Engineer: The target is a ketosteroid isomerase homolog from Thiothrix.

Target sequence: MMNSIEQTLYETLHGWYEAIHLHDLQTAADMLTPDFRIVEHTEILDKAELLARLEDGMAYGTQTSELVDFNAQSQGDFAWATLRNCEVWTPNDAEPPMDLEFVETVIFQYLDGRWLIAHYHATNTNPLPPPDTEA

Starting minibinder: MTDEEYEALSLAEKVARARARDRRKRRRIHREFRREFRAASPADQARVKRKYLGKLTQAFPERYAPPNELEAFFNAEDEDEDEDEDEDE

Predicted structure:
Amino acid sequence: MMNSIEQTLYETLHGWYEAIHLHDLQTAADMLTPDFRIVEHTEILDKAELLARLEDGMAYGTQTSELVDFNAQSQGDFAWATLRNCEVWTPNDAEPPMDLEFVETVIFQYLDGRWLIAHYHATNTNPLPPPDTEA
Amino acid sequence: MTDEEYEALSLAEKVARARARDRRKRRRIHREFRREFRAASPADQARVKRKYLGKLTQAFPERYAPPNELEAFFNAEDEDEDEDEDEDE
């Protein structure tokens, strides 16, 4: 059972993924702090760089997310959470959907009367297999 | 560009710059692939494809470059040179 602040943070992150699902880039952007950073794979991206990637991805398909094992704590105007994100990527064309799984750390910051996403780290726990090396 | 000049850009301008940079990076990787692939013997062509698939997925993880885009990458022609003229560094 989540407490009140943990439920608020879950709803914040869920709302961010829902905005991405709906291709609502403006809402997704408004939920990130101005100094936002994400660490994913081999990269560290700022807010604009992540939004560029999301916008490009929206041309090819749609993602949905189920957030499980959400656990969060806060101290003052900062909060942090860990979770598992079970993401389904559905291409626009006739290709099959792709199941992606991530474990994530998210840092939130309370700004101007609401919680925003300030930092994000995601690790893919089921990466696609390496390319076929049999020649 | 200075940090002050970058911070003065609107978010929309920053996003547009990042999209353009991503397109140039993707095209540069593709151009390098085509050059190496055309130079490769038939025995080496599969290895060259695997090399450049690795470079592409390290630069653009699968979440941002779905599998159908990856296959299109290997089949594309070199047709986007007019957008790359600012990348000569």

Analyst: All structures and binding effects here are computed, and none is measured.

Engineer: What does V15W do to the binder?

Analyst: It is expected to help, and becomes the current lead. Valine in helix 2 rests against target A48, L51 and A52. In a shifted pose, tryptophan trades A48 for target L25 and hydrogen-bonds to target E55, so its longer reach may explain the gain.

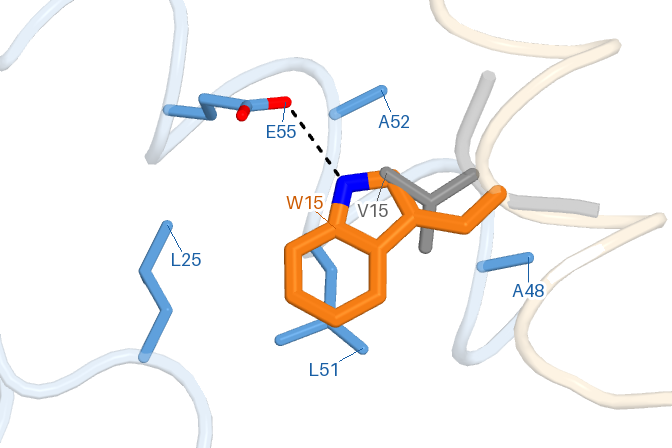
V15W, with the old side chain gray, the new one orange, and target L25, A48, L51, A52 and E55 blue. In every panel, a dashed line is a polar contact in that particular model; the text follows the consensus of the predictions, so the two can differ.

Engineer: And reversing it with W15V, alongside E69M?

Analyst: That comes out ahead in the prediction and takes over as the current lead. Valine regains its old contacts. Methionine in helix 4 keeps glutamate's contact with target Y60 without placing a negative charge near target D56. Only E69M separates this variant from the start, so losing that repulsion plausibly helps.

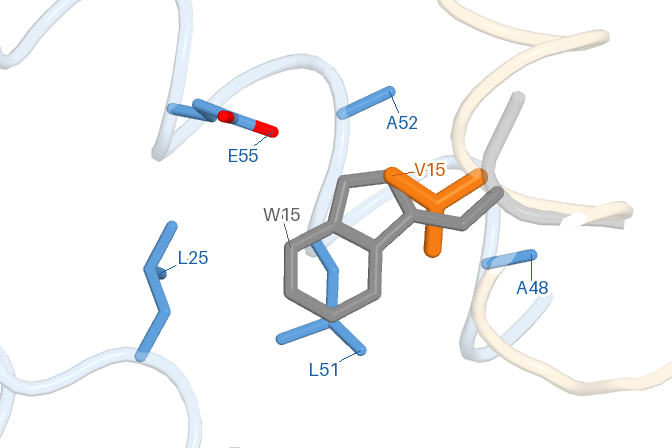
W15V beside target L25, A48, L51, A52 and E55.

Engineer: What about Y6R, R50A, A65R and A72K?

Analyst: The modelled interface deteriorates sharply. Binder position 6 loses its hydrogen bond to target D46, and position 50 its hold on target D132 and E134. The new K72 pairs with target D93, but the pose moves and binder N68 leaves target Y60. No single mutation can be blamed.

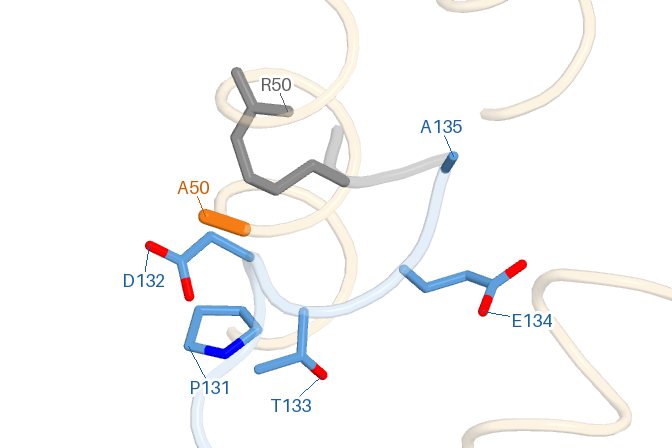
R50A near target residues P131 to A135.

Engineer: How does F60W fare alone?

Analyst: It is predicted to be harmful. The larger loop residue lies against target R53, which phenylalanine only grazes. However, the pose shifts, and binder P61 and P66 lose target E43 and M98, perhaps outweighing that contact.

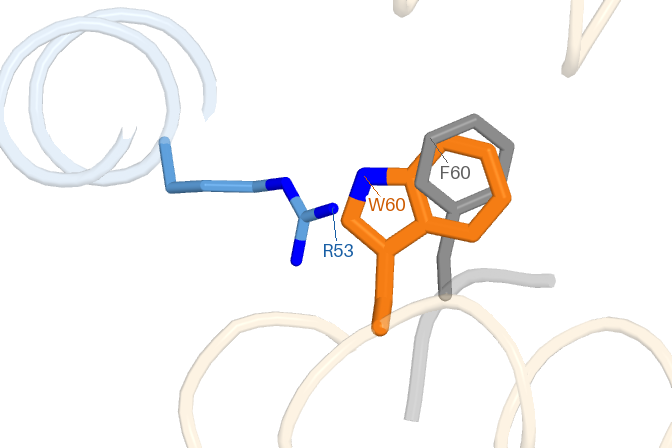
F60W next to target R53.

Engineer: Suppose we combine R21F, D22G, P61K and R63Q?

Analyst: That is expected to be a much weaker binder, with no reliable placement on the target. The mutations remove salt bridges from binder R21 to target E49 and binder D22 to target R53. Glycine may also loosen helix 2, and replacing proline may relax the loop.

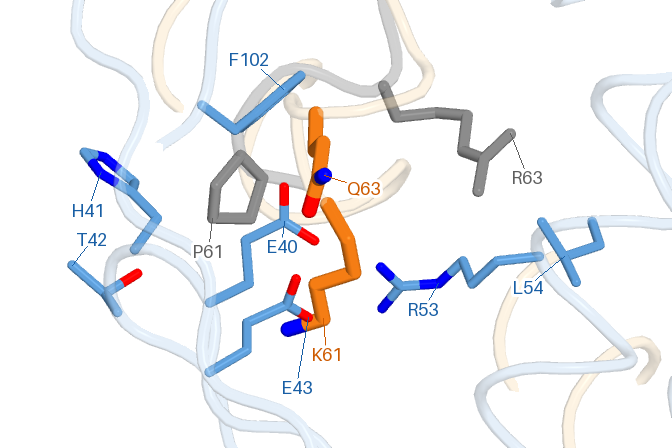
P61K and R63Q laid onto the earlier pose, near target E40, H41, E43 and R53.

Engineer: And K14M, P66D, N68L and M69L?

Analyst: They come out far behind in the prediction, and the pose is too uncertain to read. In the current lead, P66 sits against target W89 and M98, where aspartate seems poorly suited. Binder N68 hydrogen-bonds to the backbone of target Y60, which a leucine side chain cannot do.

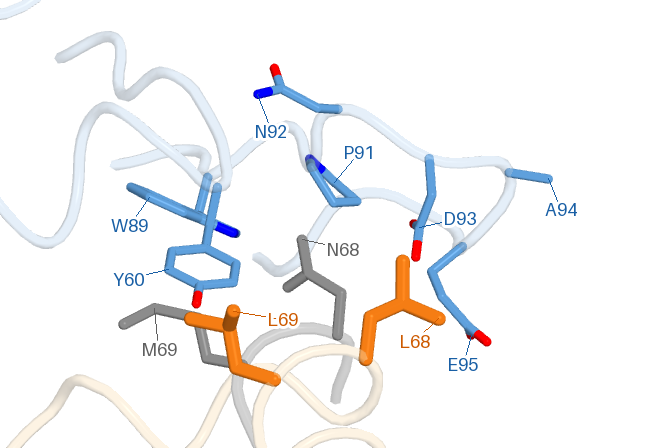
N68L and M69L overlaid on the earlier pose, near target Y60, W89 and D93.

Engineer: What happens with L11A, L53N, A59V and M69K?

Analyst: They are expected to hurt badly. Binder position 11 loses target K47, A48 and L51, and position 53 loses target P131. The new K69 forms a salt bridge with target D56, but in the shifted pose this apparently cannot make up for the lost nonpolar packing.

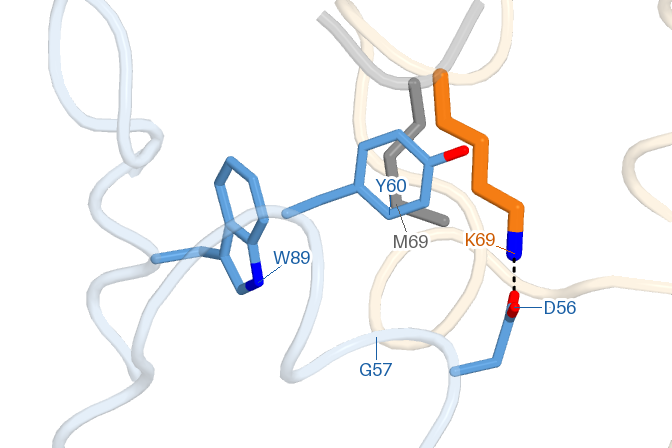
M69K with target D56, G57, Y60 and W89.

Engineer: How about L11K, R50K, L53F and A72R?

Analyst: This variant is predicted to be very harmful. The binder's new F53 spreads across target L128 to P131, but K11 exchanges leucine's packing for a hydrogen bond to target Q26, and K50 lets go of target D132 and E134. The pose moves too, leaving the cause unresolved.

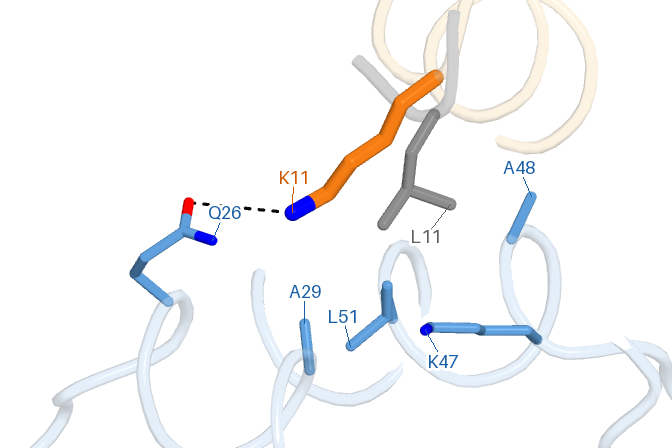
L11K among target Q26, A29, K47, A48 and L51.

Engineer: And L11P by itself?

Analyst: A weaker binder is expected. Proline makes no lasting contact where leucine meets target K47, A48 and L51, and it may distort helix 2. Salt bridges appear elsewhere as the pose changes, but the leucine seems to matter more.

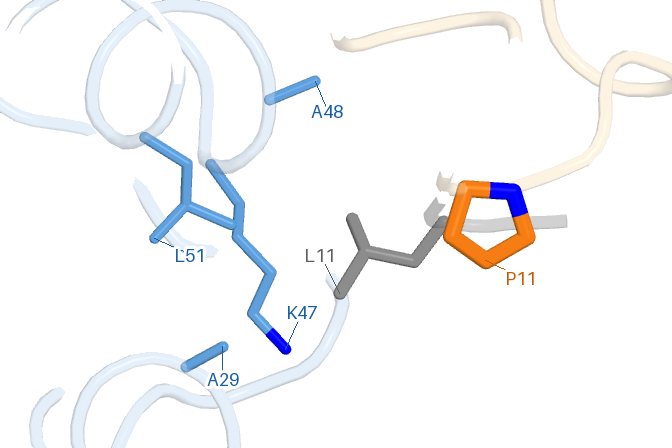
L11P facing target A29, K47, A48 and L51.

Engineer: What does L53I change?

Analyst: It is predicted to be harmless but no improvement, so it is not kept. Both side chains in helix 3 touch target P131, suggesting that their exact branching matters little.

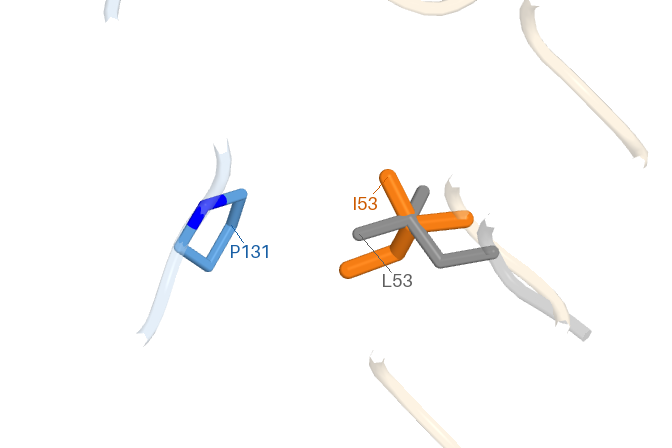
L53I beside target P131.

Engineer: What of R21K, R63K, P66F and A72L?

Analyst: The modelled interface deteriorates. The binder's K21 loses target E49, while K63 leaves target R53 for D56 and Y60. Its F66 keeps target W89 but not M98. Binder positions 68 and 72 both lose target Y60, so a looser helix 4 may contribute.

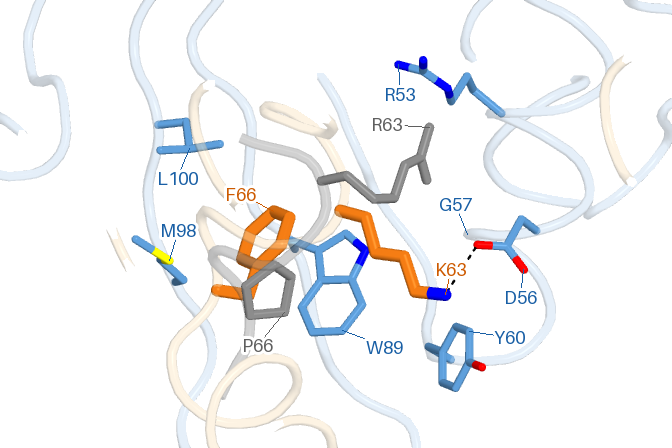
P66F and R63K near target R53, D56, Y60, W89 and M98.

Engineer: And D22S with A59E?

Analyst: The pair falls far behind in the prediction. The salt bridge to target R53 passes from binder position 22 to 59, and binder P66 loses target M98. Yet binder R63 gains bonds to target Y17 and E40, so the contacts don't explain a drop this large.

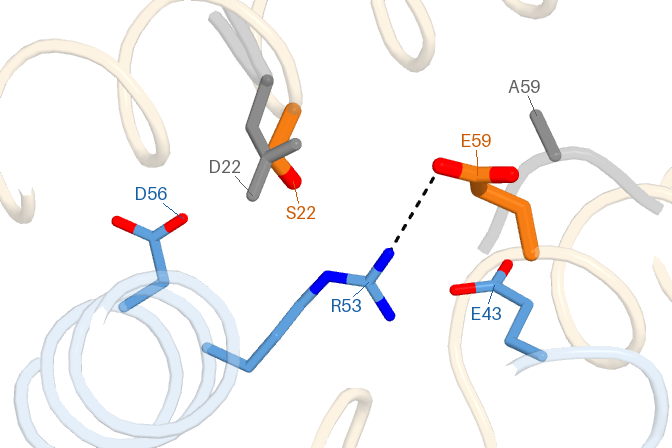
D22S and A59E around target E43, R53 and D56.

Engineer: What about E13Q, F60W, A65M and E77P together?

Analyst: The modelled interface improves, and all four enter the current lead. Of these residues, only W60 makes steady contact, against target R53, while position 65 gives up target L128. Elsewhere, binder R26 pairs with target D56, and the backbone of binder T57 and Q58 bonds to target H41, though binder D22 loses its salt bridge. Since F60W alone is predicted to hurt, the gain seems to depend on its companions, perhaps through loop shape or the removal of two negative charges near an acidic target.

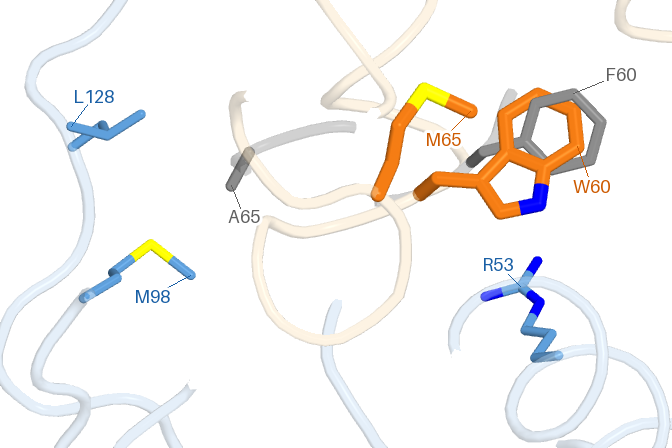
F60W and A65M with target R53, M98 and L128.

Engineer: How do Q58R, E62D, R63Y and A72P fare?

Analyst: They are expected to hurt severely. In the current lead, R63 forms salt bridges with target E40, E87 and E104 and hydrogen bonds with target Y17 and Y120. Tyrosine only leans on target L100 and F102. Losing a positive charge in that acidic cluster is a likely cause, although binder positions 58 and 62 also lose contacts.

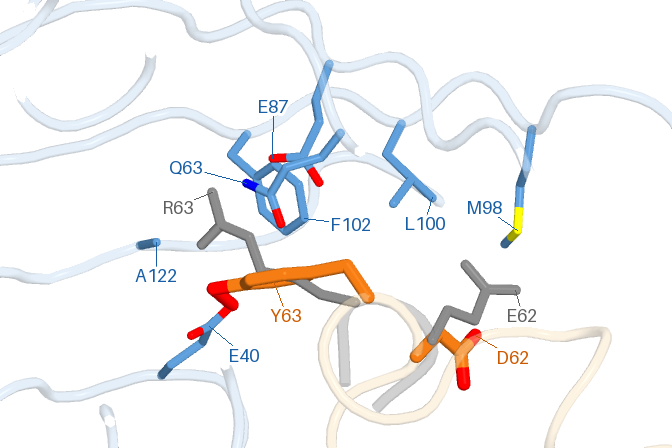
R63Y and E62D near target E40, E87, M98, L100 and F102.

Engineer: And R19L, R47G, Y64F and A72E?

Analyst: The prediction is essentially level, so the current lead stays. The binder's L19 loses salt bridges to target E55 and D56 but lies against both, and G47 loses target E134. Its F64 gives up a hydrogen bond to target E40 while adding contact with target L45, and E72 bonds to target Y60. Gains and losses may cancel.

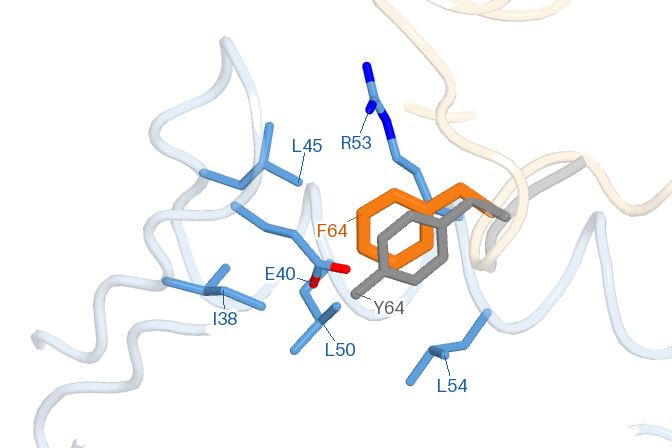
Y64F among target E40, L45, L50 and R53.

Engineer: What does R21K with L53V do?

Analyst: It is predicted to be harmless, without earning a place. Lysine loses the salt bridge to target E49, suggesting that this bond is dispensable. Valine, like leucine in this pose, just brushes target P131.

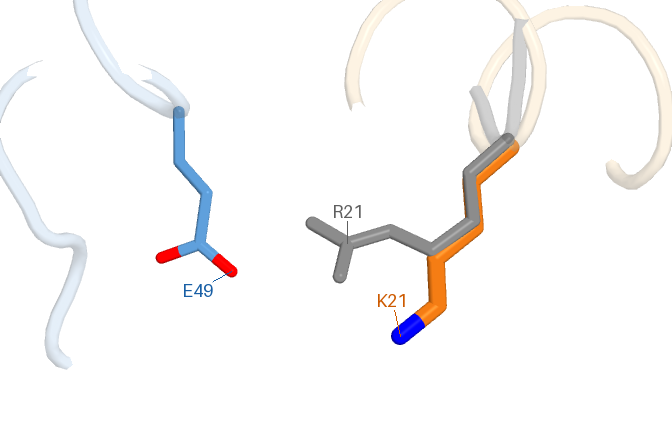
R21K opposite target E49.

Engineer: And L11I?

Analyst: Predicted binding is about unchanged, and leucine stays. Isoleucine keeps target K47 and L51, exchanging A48 for Q26 and A29. Similar nonpolar bulk probably preserves the fit.

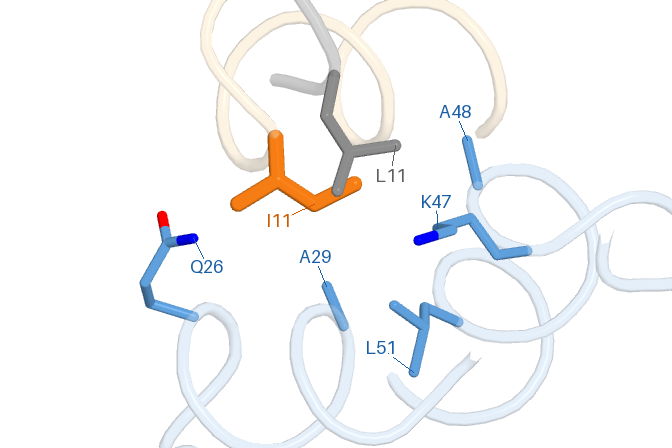
L11I against target Q26, A29, K47, A48 and L51.

Engineer: What about L11A, A18R, R21Y and D44N?

Analyst: A far weaker binder is expected, and no dependable pose emerges. Alanine removes the bulk at binder position 11, and arginine may crowd the spot where binder A18 meets target E49. Binder D44 has no steady contact to lose.

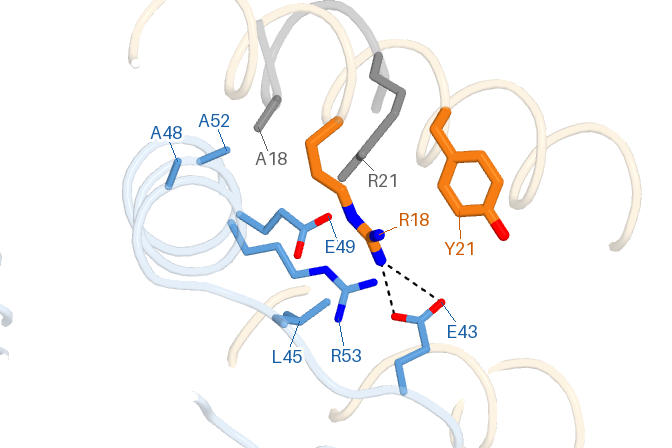
A18R and R21Y near target L45, A48, E49, A52 and R53.

Engineer: Which design is best overall?

Analyst: The one carrying E13Q, F60W, A65M, E69M and E77P. It comes out far ahead of the start in the prediction, with a confidently modelled interface.

Final sequence: MTDEEYEALSLAQKVARARARDRRKRRRIHREFRREFRAASPADQARVKRKYLGKLTQAWPERYMPPNMLEAFFNAPDEDEDEDEDEDE

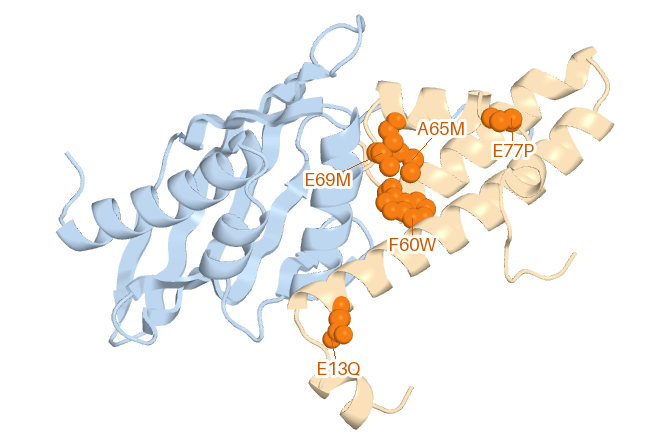
The final complex, with the target pale blue, the binder pale orange and side chains that differ from the start as orange spheres.

Engineer: So what does this target want from a binder?

Analyst: In helix 2, the predictions favor leucine or isoleucine at binder position 11 against target K47 and L51, with valine or tryptophan at 15 near target L51 and A52. In the loop, they favor arginine at 63 for target E40, E87 and E104, and an aromatic ring at 64 against target L50 and R53. Helix 4 does well with asparagine at 68 and methionine at 69 on target Y60. The support for positions 63, 64 and 68 comes only from combined mutations, and W60 is favored only with its companions.

The predictions tolerate several aliphatic side chains at binder position 53, and lysine at 21. They argue against proline at 11, probably alanine or lysine there too, and against glutamate at 69 near target D56. They also caution against trading nonpolar packing for an extra salt bridge.